The starting design was an 80-residue minibinder, modelled with its strands and loops resting against a ParB-like nuclease domain protein from Planctomycetia. Every structure and every judgment about binding here was computed, and none was measured.

Target: MTQRIDRTTQRVGDRYHVWHTPRLWEQTKDYPVVEVEIASLKHLDVVCWFRDSHPATLRNVAAHFVRMQEADERIPILLDPNGQIFDGAHRVAEAMAAGKTTIRAVQLRRVPPPDEVVDSID

Starting binder: EVEVFNIKKYGYLGVNYKKYFGMFYIDDIDKESVERNFSEDLSVSVKKLSDDEVEVTIKEKKDGKEKTKTKKFKIEKLKQ

Co-folded model of the target and the binder:
């Protein structure tokens, strides 16, 4: 039985680009893990997770809280070449809630082509 | 010093050592020992021994001398 593949997504126009995170980690296997200041991360004050099809209801907020509690700090976050969070937003959110000022990260040197392009991630 | 853990949902093993992180697909390390060259002077190899045990080998060079350590770790089984 095939397990679900871990993924990260970004909205591009009216569609979503999807990357399978195992491929990202394979492509960056020789990259160093660095400690980055959380305050230096771009887009902390830009809306994430929530959208018209997934609004900030009590149910959806609670679901994201659960994902923050399940965040595994042993796994570094991924940053894109510009220092924006590429994968690991819940790990960043948990670190912020815990009062941490740094987080472990690996930075992509380029954004690879997505594994999938889809109309909906719901 | 070396941290080895199961990434529960996805069939991967995570390994942290010094400033490096490696992700090993369980199916690959089940077939054979898999090596990651973290740097010119540091490599880590992983082999799955059983459903809940892996063997990790660390090779380090310092001042032209190579040191090899091998340790076994218990890990949680993957959920199907």
């Amino acid at each position: 039985m095939t397990q679900r593949i871990d993924r990260t997504t970004q909205r591009v126009g009216d569609r979503y680009h999807v990357w399978h995170t195992p491929r990202l980690w394979e492509q960056t296997k020789d990259y160093p893990v660095v400690e980055v200041e959380i305050a230096s991360l771009k887009h902390l004050d830009v809306v994430c997770w929530f959208r018209d099809s997934h609004p900030a209801t009590l149910r959806n907020v609670a679901a994201h809280f659960v994902r923050m509690q399940e965040a595994d700090e042993r796994i570094p976050i991924l940053l894109d070449p510009n220092g924006q969070i590429f994968d690991g937003a819940h790990r960043v959110a948990e670190a912020m809630a815990a009062g941490k000022t740094t987080i472990r990260a690996v930075q992509l040197r380029r954004v690879p082509p997505p594994d999938e392009v889809v109309d909906s991630i719901d | 010093e070396v941290e080895v853990f199961n990434i529960k949902k996805y069939g991967y093993l995570g390994v942290n050592y010094k400033k490096y992180f490696g992700m090993f697909y369980i199916d690959d390390i089940d077939k054979e020992s898999v090596e990651r060259n973290f740097s010119e002077d540091l490599s880590v190899s992983v082999k799955k021994l059983s459903d809940d045990e892996v063997e990790v080998t660390i090779k380090e060079k310092k001042d032209g001398k190579e040191k090899t350590k091998t340790k076994k770790f218990k890990i949680e089984k993957l959920k199907q």

The binder's Phe5, Ile7, Phe21 and Met23 covered a largely hydrophobic patch formed by the target's Trp25, Arg74, Ile75 and Pro76. Binder Tyr10 lay along target residues 4 to 6, while Asn16, Lys19 and Arg36 made polar contacts.

The first candidate, K71Y, replaced a strand lysine that had no steady contact with the target. The mutation was predicted to be harmless but no help, and was set aside. The tyrosine also found no lasting partner.

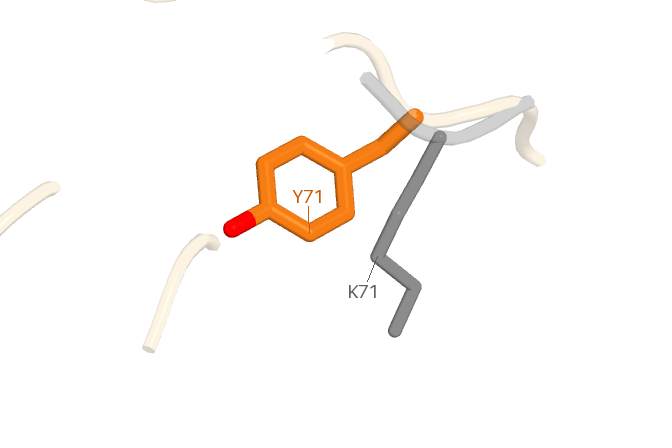
K71Y, with no target residue near enough to draw; close-ups show old side chains in gray, new ones in orange and target residues in blue. The close-ups each come from a single predicted structure, whose polar contacts are dashed; some don't hold up in repeat predictions, and the text doesn't count them.

G11P/K69R changed a loop glycine and a strand lysine, neither in steady contact. It ranked higher and became the best design so far. Pro11 grazed the target's Gln3 and Arg4, while Arg69 stayed uninvolved. Nearby, binder Lys9 gained a backbone hydrogen bond to Arg4 and a salt bridge with Glu70, and binder Tyr12 bonded to the backbone of Asp6. Binder Arg36 also lost its like-charge approach to Lys29. Proline may have stiffened the loop in a useful shape, though neither mutation was tested alone.

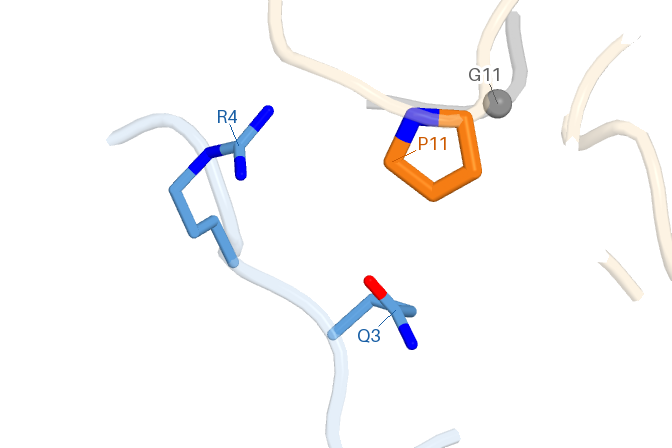
G11P beside target Gln3 and Arg4.

In R36K/I58V, the original arginine formed a salt bridge with target Glu26 and leaned on Lys29; the isoleucine had no steady contact. This candidate ranked far lower and could not be docked reliably. The contacts do not explain such a loss from conservative mutations.

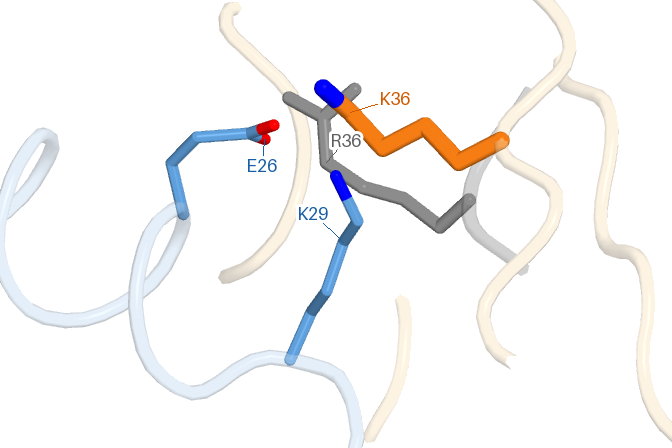
R36K overlaid on the earlier pose, with target Glu26 and Lys29.

F5E/K8Y/K19R altered Phe5, which rested on target Arg74 and Ile75; Lys8, which paired with Glu70; and Lys19, which touched Pro32 and shared a backbone hydrogen bond with Val33. It was predicted to impair binding severely, and its placement was uncertain. Putting a charge against Ile75 was a plausible cost, but the causes could not be separated.

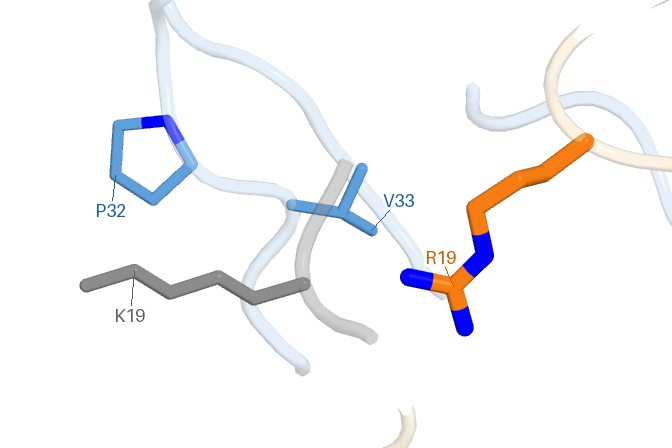
K19R overlaid on the earlier pose, with target Pro32 and Val33.

Y10H/F21I exchanged two aromatic residues. Tyr10 lay against target Arg4, Ile5 and Asp6 and hydrogen-bonded to Asp6, while Phe21 sat on Trp25, Ile75 and Pro76. The result was far inferior by the score, with no trustworthy arrangement of the chains. Either smaller side chain might have left its surface poorly covered.

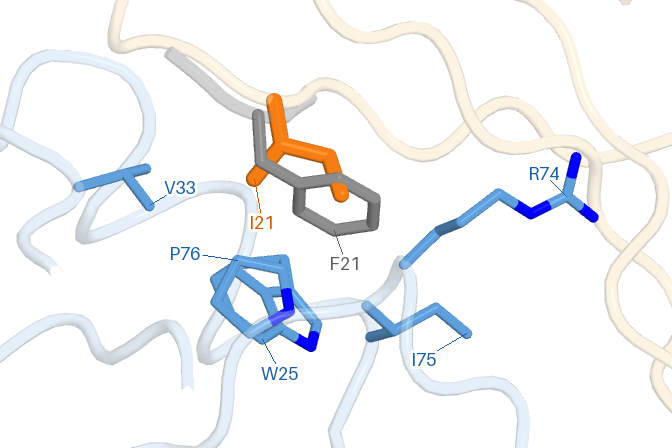
F21I among target Trp25, Val33, Arg74, Ile75 and Pro76.

R36K/I58V/K71Y combined earlier mutations, of which only position 36 engaged the target, at Glu26 and Lys29. The combination ranked higher and was carried forward. Lys36 kept the arginine's contacts, Val58 and Tyr71 made no steady ones, and the hydrogen bonds from Lys9 to Arg4 and Tyr12 to Asp6 disappeared. Nothing here explains why a neutral mutation rescued a poor pair, so the reversal deserves caution.

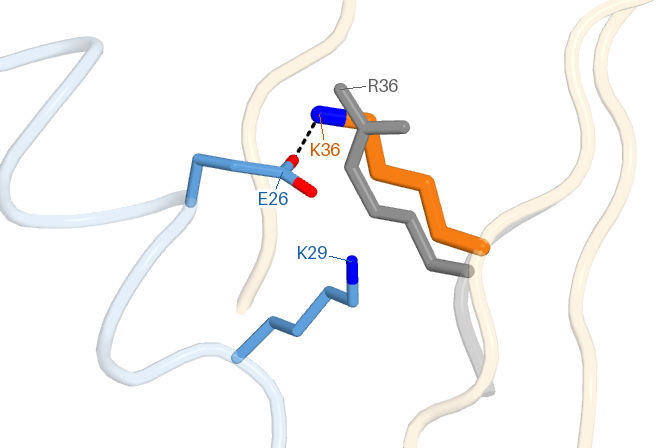
R36K with target Glu26 and Lys29.

K8A/K9R/F21Y changed Lys8, now only brushing target Glu70; Lys9, salt-bridged to it; and Phe21 in the hydrophobic patch. The set was predicted to be very harmful, and no dependable complex emerged. A disturbed charge pair or a hydroxyl in the patch could have been responsible.

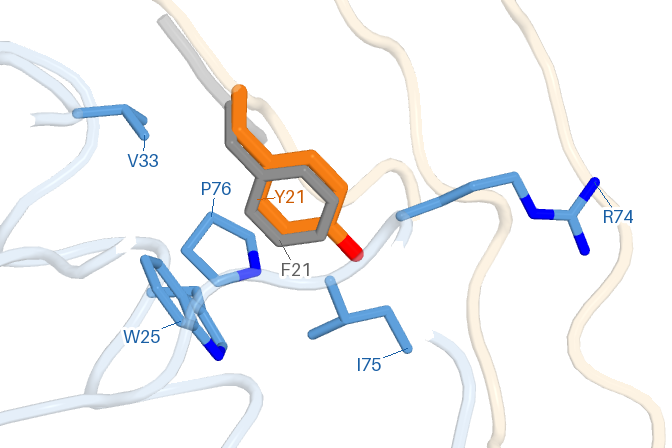
F21Y overlaid on the earlier pose, with target Trp25, Val33, Arg74, Ile75 and Pro76.

F5M/K9Y/F38K replaced the binder's ring on Arg74 and Ile75, its partner for Glu70, and its ring on Lys29. The ranking fell sharply, and the binding geometry was unresolved. Losing the salt bridge and setting a lysine beside target Lys29 were both possible penalties.

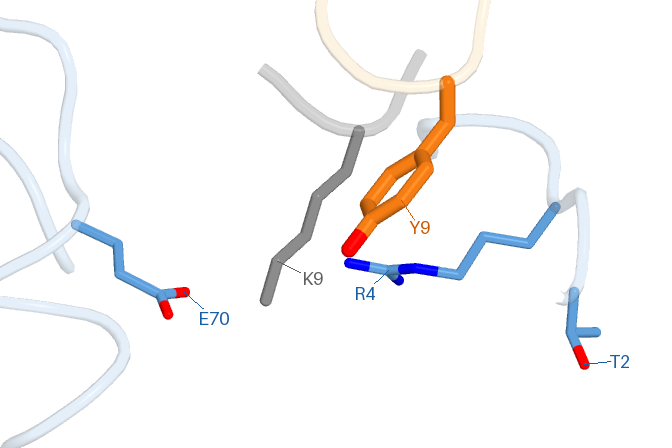
K9Y near target Thr2, Arg4 and Glu70.

K8I/F38G removed the light touch of Lys8 on target Glu70 and the ring of Phe38 from Lys29. It ranked lower. Ile8 made no steady contact, Gly38 only skimmed Lys29 and Asp30, and binder Tyr20 lost its hold on Asp30 and Tyr31. The ring had probably supported this edge of the interface.

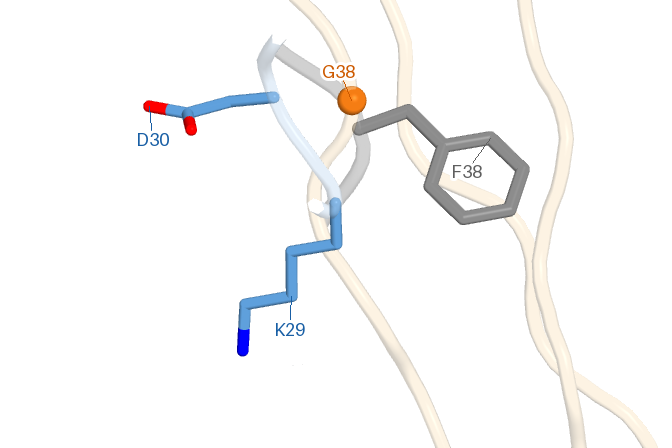
F38G beside target Lys29 and Asp30.

E40D/Q80F changed loop residues that lacked steady target contacts. Predicted to be helpful, it became the best design so far. Neither new side chain settled on the target, although binder Tyr25 now met Gln3. Any benefit seemed indirect.

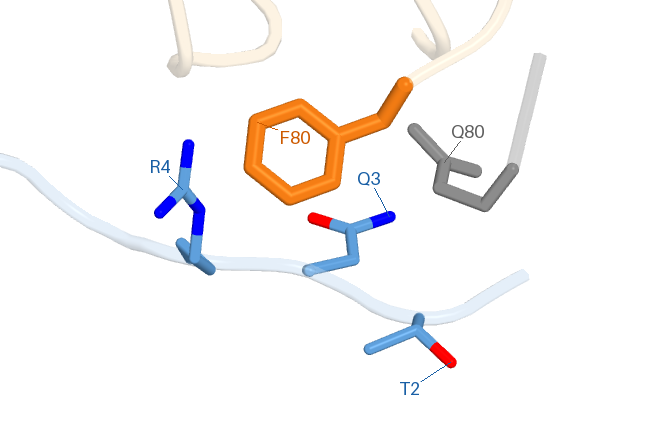
Q80F with target Thr2, Gln3 and Arg4, the old binder overlaid on the new pose.

Y25S shortened that binder tyrosine, which both rested on target Gln3 and hydrogen-bonded to it. The candidate was superior by the score and was kept. Ser25 had no steady contact, so the tyrosine's interactions were apparently dispensable, though the contacts do not show why losing them helped.

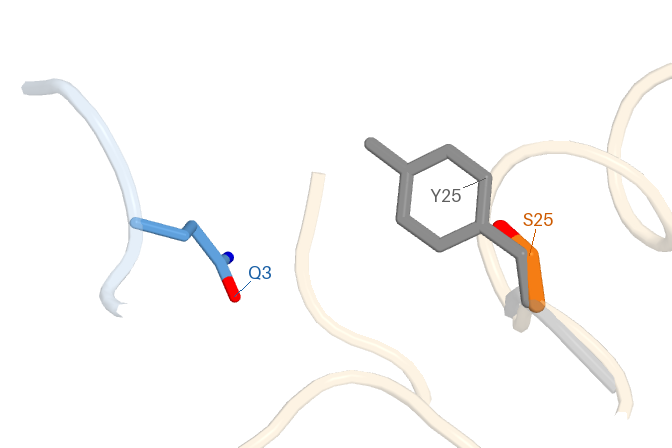
Y25S near target Gln3.

E3L/Y10K replaced Glu3, which lay against target Arg74, and Tyr10, which spanned Arg4 to Asp6. It ranked much lower. Leu3 still touched Arg74, and Lys10 formed a salt bridge with Asp6 but left Arg4 and Ile5. The new charge pair probably could not repay the lost ring coverage, although removing the acid near Arg74 may also have mattered.

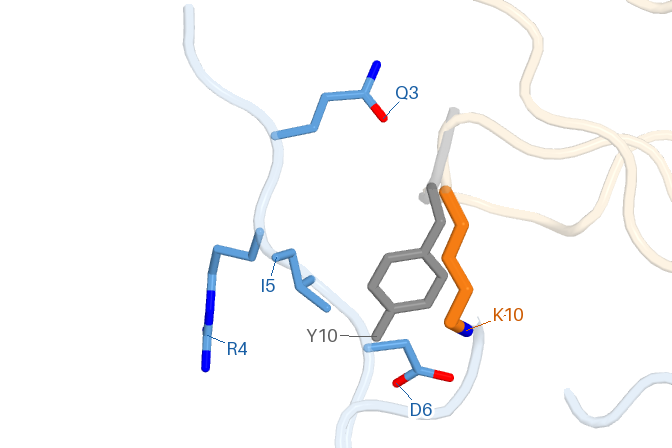
Y10K beside target Gln3, Arg4, Ile5 and Asp6.

Y12L took away the binder ring that lay on target Pro22. This single mutation was predicted to impair binding greatly. The binder adopted a different pose, with Leu12 against Trp25. Aromatic rings pack well on proline, and this one may have helped fix the binder's orientation.

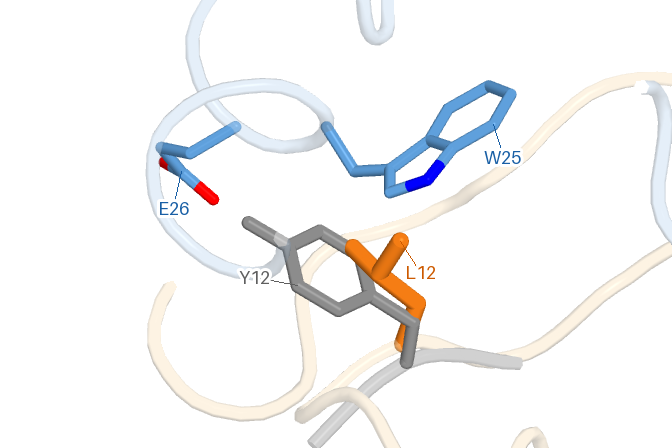
Y12L with target Trp25 and Glu26, the old binder overlaid on the new pose.

F21Y, now alone, added a hydroxyl to the ring on target Trp25, Ile75 and Pro76. The candidate was far inferior by the score and had no reliable placement. Taken with the earlier isoleucine variant, this suggested a snug, nonpolar site suited to phenylalanine's shape.

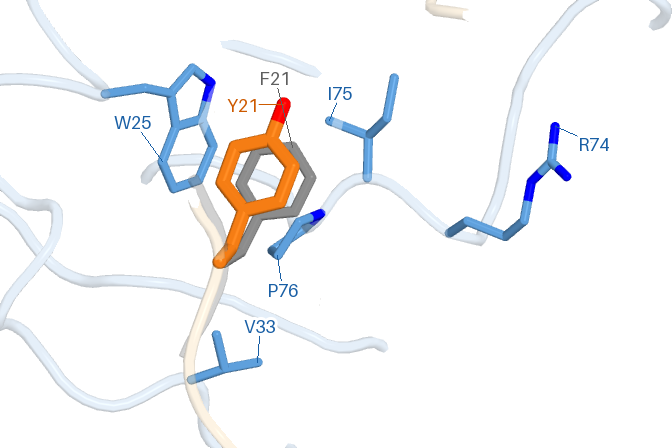
F21Y alone, overlaid on the earlier pose, with target Trp25, Val33, Arg74, Ile75 and Pro76.

K9R/Y10F altered the lysine paired with target Glu70 and the tyrosine hydrogen-bonded to Asp6. A steep drop in rank followed, and the model could not position the binder with confidence. Phenylalanine lacks the bonding hydroxyl and arginine presents its charge differently, so either could have unsettled the loop.

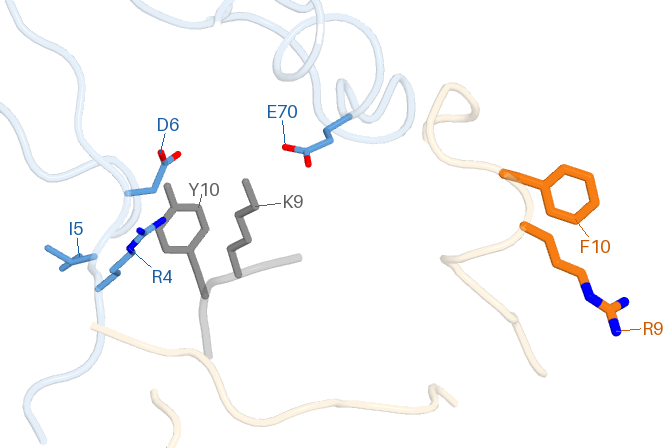
Y10F and K9R overlaid on the earlier pose, with target Arg4, Ile5, Asp6 and Glu70.

F5L/Y10F/K19T changed the residues facing target Arg74 and Ile75, Arg4 to Asp6, and Pro32 and Val33, respectively. It was predicted to be strongly harmful. All three replacements kept their packing partners, Thr19 kept the backbone bond, and binder Glu3 gained a salt bridge with Arg74. However, position 10 lost its hydrogen bond to Asp6, and binder Tyr20 left Tyr31. The missing hydroxyl was again a suspect, though never isolated.

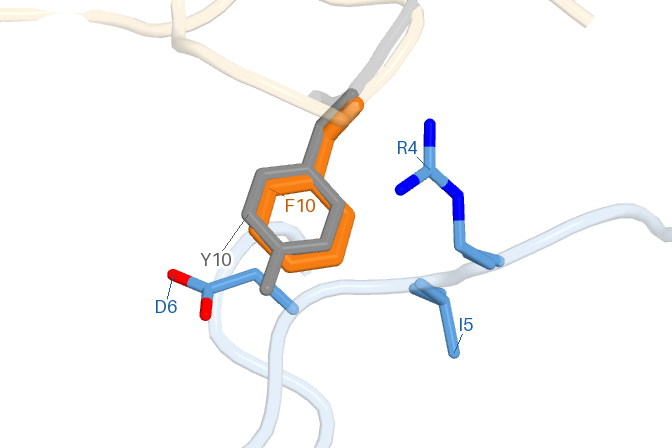
Y10F beside target Arg4, Ile5 and Asp6.

The best design overall was the one reached with Y25S, carrying G11P/Y25S/R36K/E40D/I58V/K69R/K71Y/Q80F. It ranked far higher than the start, with a confidently predicted interface.

Final binder: EVEVFNIKKYPYLGVNYKKYFGMFSIDDIDKESVEKNFSDDLSVSVKKLSDDEVEVTVKEKKDGKEKTRTYKFKIEKLKF

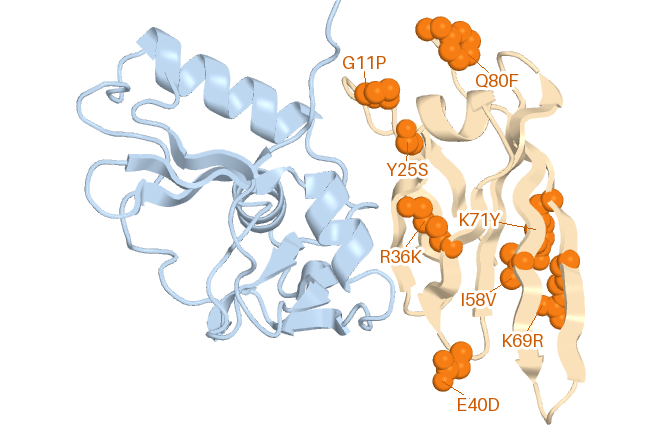
The final complex, with the target pale blue, the binder pale orange and side chains that differ from the start as orange spheres.

For this target, the predictions favor keeping the binder's aromatic core. The clearest cases, from single mutations, were Phe21 on Trp25, Ile75 and Pro76, and Tyr12 on Pro22. Combined mutations also supported Tyr10, with a ring for Arg4 and Ile5 and a hydroxyl for Asp6, along with Phe5 on Arg74 and Ile75, and Phe38 on Lys29.

Around that core, the favored design offered positive charges to Glu70 and Glu26 through Lys9 and Lys36, a backbone hydrogen bond to Val33 through Lys19, and Pro11 against Gln3. Binder Ile7, Asn16, Tyr20 and Met23 also contributed contacts but were never varied. The predictions argue against shrinking the core rings, adding a hydroxyl at position 21 or removing the one at position 10, while a small serine was preferred to tyrosine at binder position 25.